# Tuning an antibody against a Burkholderiaceae copper chaperone

The target was a copper chaperone from Burkholderiaceae: MEFLLDHALDDEAARAVKHEIWRVDPDAKVQIDRATSRVTVDSWLFPEEFVVAFEDAGFTVRINDH

The starting antibody Fv, numbered sequentially along each chain: VH: EVQLVESGGGLVQPKGSLKLSCAASGFTFSDATMNWVRQAPGKGLEWVARIERKSRNYATYYADSVKDRFTISRDDSQSMLYLQMNNLKTEDTAMYYCVRYQVRLDSSGIVRLYIYWGQGTLVTVSA VL: DIQMTQSTSSLSASLGDRVTISCRASQDIRKLLNWYQQKPDGTVKVLIYYADILESGVPSRFSGSGSGTDYSLTISNLEQEDIATYFCQQDLLPSWTFGGGTKLEIK

All structures and outcomes here were computed predictions, untested by experiment.

## Around the target's W22 and F59

Round 1 made the swap R30H in the antibody's light chain. The arginine had rested against target W22 and hydrogen-bonded to the backbone of target P26. Carrying R30H, the binder was predicted to attach about as firmly as before. Histidine kept the tryptophan contact but lost the hydrogen bond, which suggested that bond was dispensable. The parent sequence, meaning the best design so far, stayed unchanged.

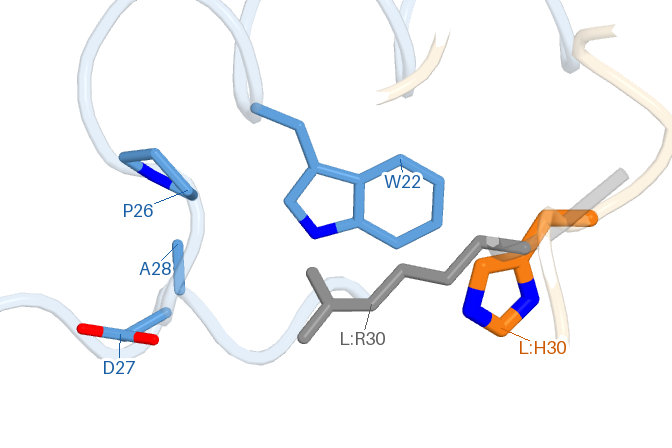
Light R30H near target W22 and P26, with the old side chain in gray, the new one in orange and target residues in blue. Only one of the repeated predictions is pictured each time, with dashes for its possible hydrogen bonds; the text goes by what most predictions agree on, which may be fewer bonds.

Round 2 tried heavy V111E in CDR-H3, where valine had packed against target A13 and F59. The variant came out as likely looser than the parent sequence and was dropped. It had no reliable bound pose, but a charged carboxylate was plausibly a poor match for those nonpolar neighbors.

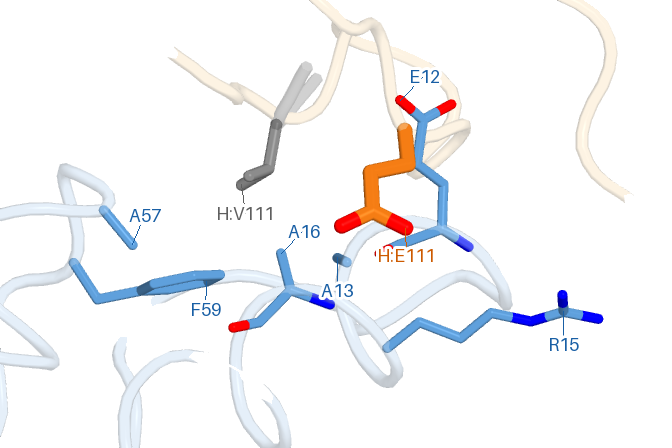
Heavy V111E, overlaid on the parent's pose, near target A13, A16 and F59.

## Around the target's D56 and H19

Round 3 paired heavy R56L with heavy Y101R. The arginine, in CDR-H2, had formed salt bridges with target E20 and D56, while the tyrosine, in CDR-H3, had hydrogen-bonded to target H19. Put simply, the pair was predicted to make the binder stick less tightly, and it was discarded. The new contacts were uncertain. Lost salt bridges or a misplaced positive charge could each have been responsible.

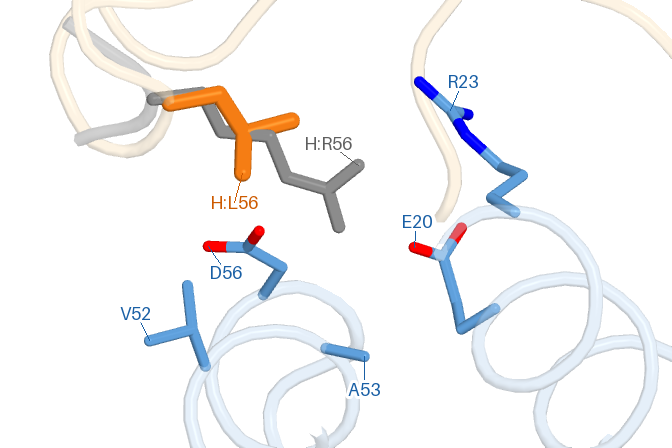
Heavy R56L, overlaid on the parent's pose, near target E20, R23 and D56.

Round 4 tested heavy R53T in CDR-H2, replacing an arginine that had leaned on target D56 and formed a salt bridge with it. Following R53T, predicted binding was much stronger, and the variant became the parent sequence. Threonine hydrogen-bonded to the same aspartate, and heavy T33 gained a hydrogen bond to target R23. With heavy R56 already pairing with that aspartate, a compact polar residue may have fitted better than another long, positive one.

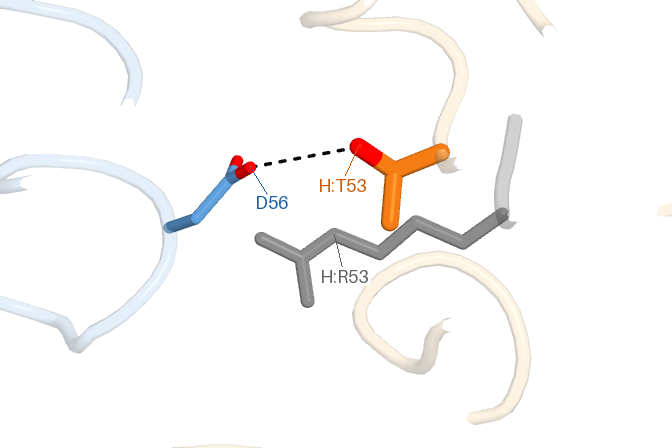
Heavy R53T beside target D56.

Round 5 introduced light D91Y in CDR-L3. The aspartate had sat against target H19, with a backbone hydrogen bond also joining them. Carrying D91Y, the binder was expected to attach far less firmly, so aspartate stayed. The variant could not be placed with confidence, though a bulky ring may have crowded the histidine.

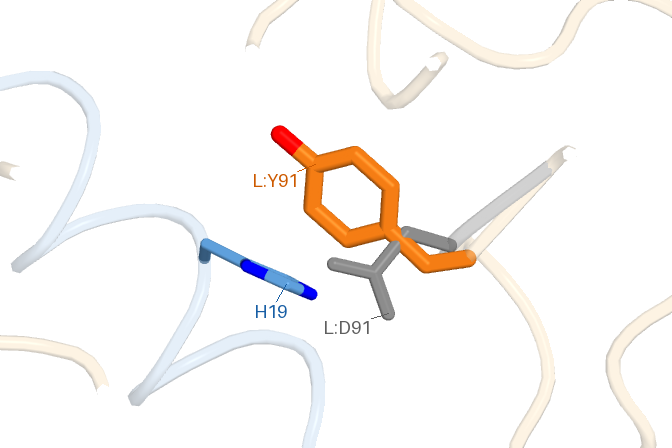
Light D91Y, overlaid on the parent's pose, beside target H19.

## The CDR-H3 tip and the light-chain loops

Round 6 combined heavy L105M with light R30Y. The leucine had packed against target H7 and G58 and shared a backbone hydrogen bond with target A57. The arginine had contacted target W22 and P26. The combination was likely a looser binder than the parent sequence and was set aside. Methionine kept the backbone bond but packed against target F59 instead, while tyrosine held on to target W22 and lost the bond to P26. Neither swap could be blamed alone.

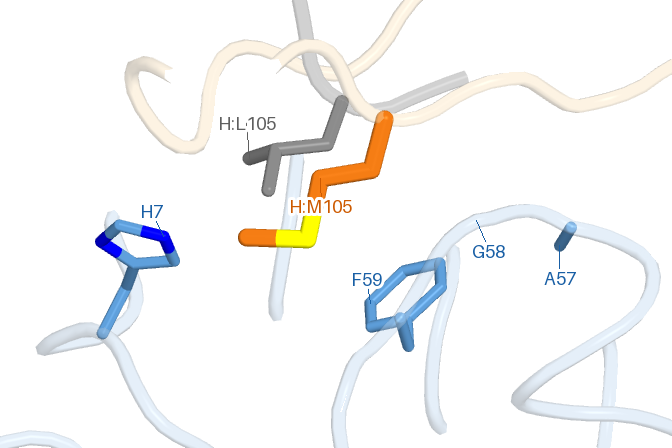
Heavy L105M among target H7, A57, G58 and F59.

Round 7 made light Y50D in CDR-L2. The tyrosine had lain across target R15, A16 and H19, with a hydrogen bond to H19 and a backbone hydrogen bond to R15. In short, Y50D made the modelled binder stick far less tightly, and it was rejected. Only the backbone bond survived at this position, and light Y49 also lost its hydrogen bond to target E12. Aspartate was probably too small and too polar to cover this stretch of helix.

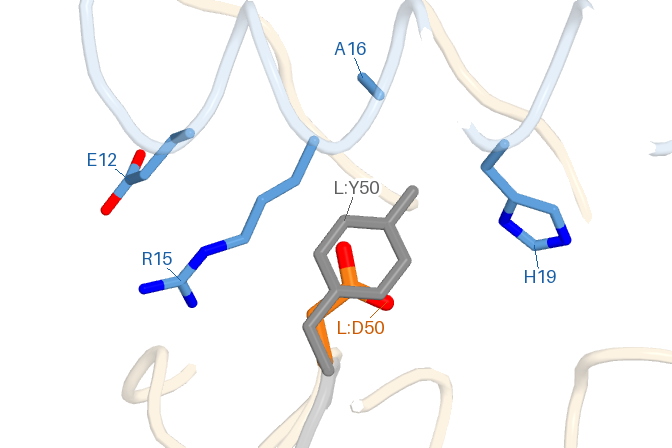
Light Y50D facing target E12, R15, A16 and H19.

Round 8 tried heavy L105E, again replacing the leucine that met target H7, A57 and G58. Following this swap, the binder was predicted to bind much more weakly, and leucine remained. No dependable pose emerged. Burying a charge where a hydrocarbon had packed would likely have been costly, since a carboxylate must give up its surrounding water.

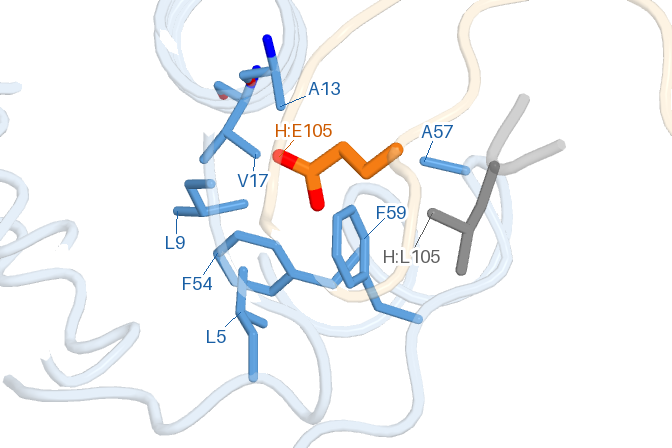
Heavy L105E, overlaid on the parent's pose, with target residues including L9, F54, A57 and F59.

## Around the target's R23 and E12

Round 9 joined heavy R50D to light R30F. Heavy R50, in CDR-H2, had sat close to the similarly charged target R23, and light R30 had touched target W22 and P26. Carrying both swaps, the binder was predicted to attach less firmly, so neither was kept. Aspartate found no stable partner on the target, and phenylalanine retained only the tryptophan contact. Among other shifts, heavy V111 left target F59 and light Y49 lost its bond to target E12. Any relief from charge repulsion was apparently outweighed, though the two swaps' effects could not be separated.

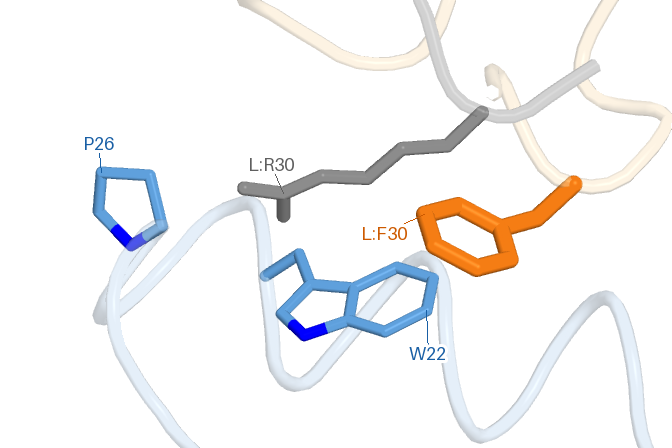
Light R30F beside target W22 and P26.

Round 10 combined heavy R112Q in CDR-H3 with light I53R in CDR-L2. The arginine had only grazed target E12 in this parent, while the isoleucine had packed against target E12 and R15. The result was a likely much looser binder, and the parent sequence stood. Its pose was unresolved. A new arginine near target R15 might have been repelled, but the heavy-chain swap could also have contributed.

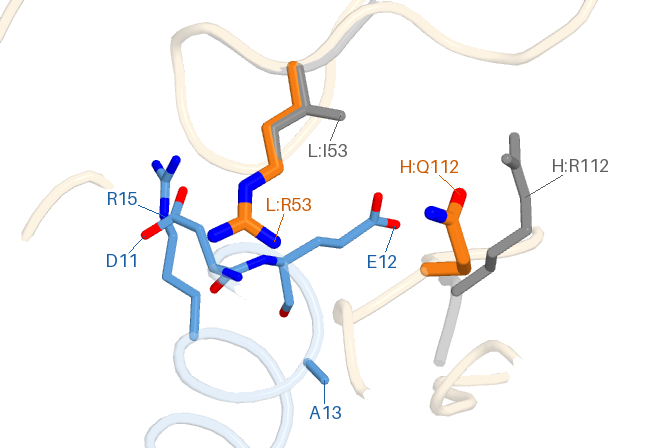
Light I53R and heavy R112Q, overlaid on the parent's pose, near target D11, E12, A13 and R15.

Round 11 made two CDR-H3 swaps, heavy Y101E and heavy V103I. The tyrosine had hydrogen-bonded to target H19, and the valine had rested on target E20 and A57. Put simply, the pair was expected to make the binder stick more tightly, and both entered the parent sequence. Isoleucine packed against target H19 and E20, whereas glutamate only brushed H19. Better packing or a negative charge in the vicinity of target R23 might have helped, but this round could not say which.

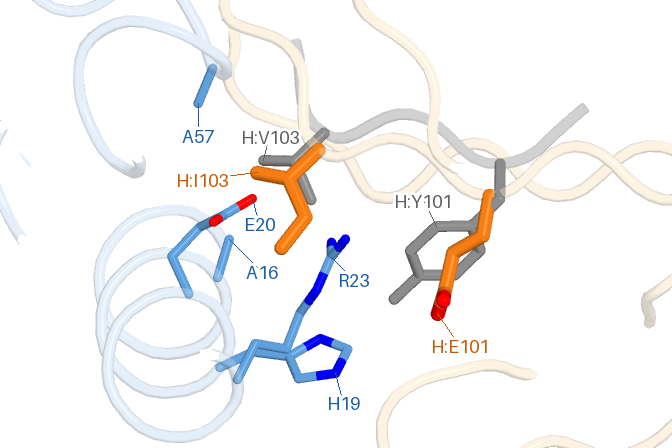
Heavy V103I and Y101E near target H19, E20, R23 and A57.

## The light chain against the target's H19

Round 12 tested light Y50L, replacing the ring that covered target R15, A16 and H19 and hydrogen-bonded to the histidine. Following Y50L, computed binding was far weaker, and tyrosine stayed. Leucine reached the same residues and kept the backbone bond to target R15, but it could not hydrogen-bond to H19. Heavy I103 and light D91 also stopped packing against that histidine, although light D91 gained a hydrogen bond to it. Taken with Y50D, this suggested that the site favored tyrosine's combination of a flat ring and a hydroxyl.

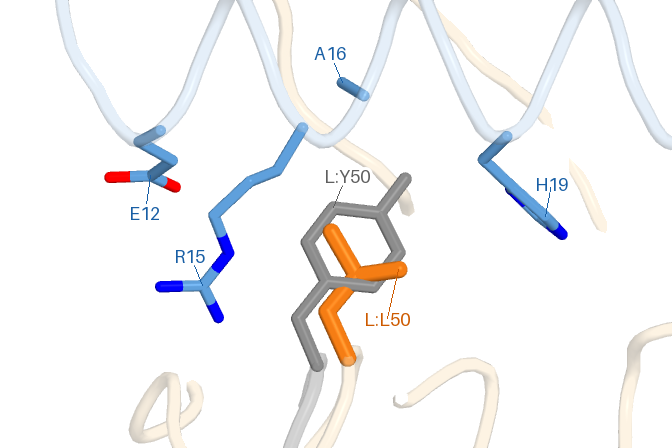
Light Y50L facing target E12, R15, A16 and H19.

Round 13 made light L32S in CDR-L1, where leucine had nestled against target H19 and W22. Carrying L32S, the binder was predicted to attach much less firmly, and the swap was dropped. Serine scarcely reached the histidine, which also lost its packing with heavy I103 and its hydrogen bond with light Y50. A new salt bridge from heavy E101 to target R23 did not compensate. The leucine's bulk probably helped hold this cluster together.

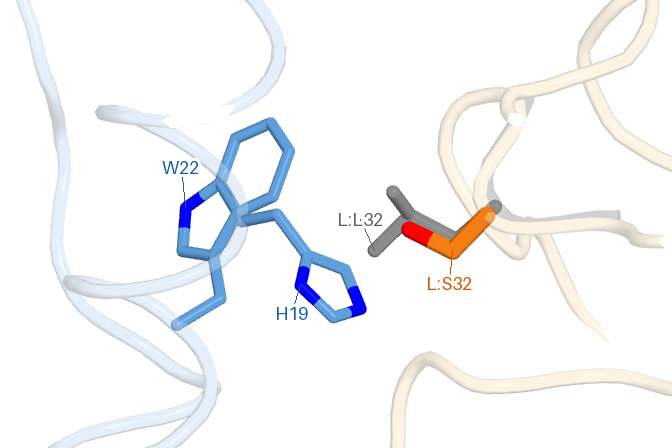
Light L32S beside target H19 and W22.

## The heavy loops near the target's E20, D56 and A57

Round 14 tried heavy I103V, restoring the original valine where isoleucine had touched target H19 and E20. Binding was likely on par with the parent sequence, which kept its isoleucine. Valine packed against target E20 alone. Since heavy E101 was still present, this pointed to Y101E as the main source of the gain in round 11, although its direct contacts in that round did not explain why.

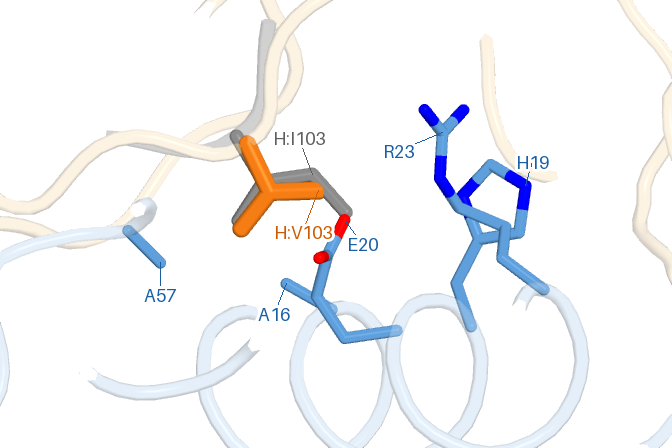
Heavy I103V near target H19, E20 and A57.

Round 15 introduced heavy R104L in CDR-H3. The arginine had made only glancing contact with target D56 and A57. Simply put, R104L left the modelled binder sticking about as before, and it was not adopted. Leucine just skimmed target A57, so this side chain seemed to contribute little.

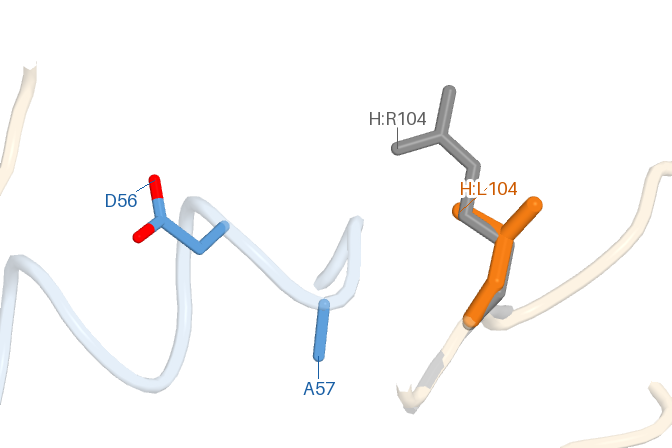
Heavy R104L near target D56 and A57.

Round 16 tested heavy S55G in CDR-H2, removing a serine that had hydrogen-bonded to target D56. Following S55G, the binder was expected to bind about as strongly as before, and the parent sequence was retained. Glycine lost the bond and made only faint contact with target V52. Heavy T53 and R56 may have been enough to satisfy the aspartate.

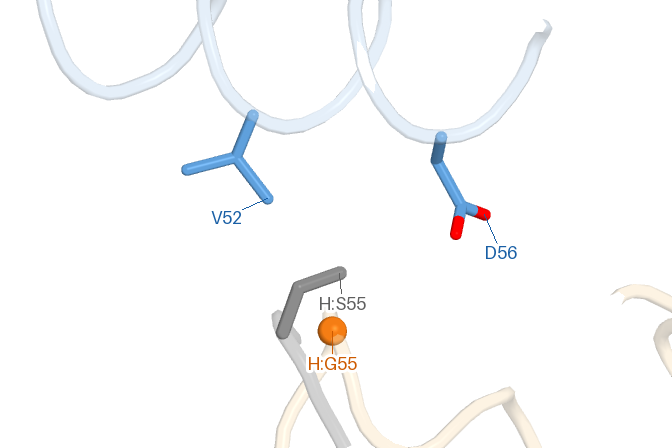
Heavy S55G near target V52 and D56.

## The whole interface

The best design carried heavy R53T, Y101E and V103I, with the light chain unchanged. It was predicted to bind far better than the start, and its modelled interface was moderately confident.

Its sequence was: VH: EVQLVESGGGLVQPKGSLKLSCAASGFTFSDATMNWVRQAPGKGLEWVARIETKSRNYATYYADSVKDRFTISRDDSQSMLYLQMNNLKTEDTAMYYCVREQIRLDSSGIVRLYIYWGQGTLVTVSA VL: DIQMTQSTSSLSASLGDRVTISCRASQDIRKLLNWYQQKPDGTVKVLIYYADILESGVPSRFSGSGSGTDYSLTISNLEQEDIATYFCQQDLLPSWTFGGGTKLEIK

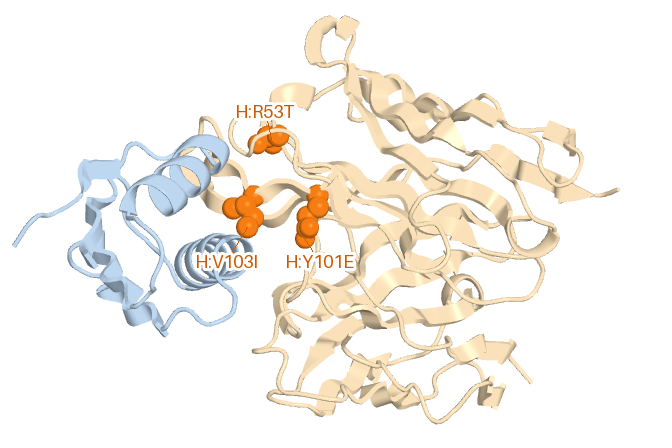
The final complex, with the target in pale blue, the binder in pale orange and the side chains changed from the start as orange spheres.

The predictions favored a close fit around target H19 and its helix: a tyrosine at light 50, a bulky nonpolar leucine at light 32 and a compact aspartate at light 91. Every replacement tried at those positions sharply weakened predicted binding. Near target A13 and F59, the nonpolar heavy L105 and V111 were preferred over glutamate.

Along the target's charged patch of E20, R23 and D56, the predictions favored a small hydrogen-bonding threonine at heavy 53 and probably an acidic residue at heavy 101. The salt-bridging heavy R56 and the nonpolar light I53 also looked worth keeping, though each was changed only as part of a pair. There was room for histidine at light 30, either valine or isoleucine at heavy 103, leucine at heavy 104 and glycine at heavy 55.

The changes to avoid, by these predictions, were putting charge into the nonpolar contacts, shrinking the side chains at light 32 or 50, and placing a large ring at light 91.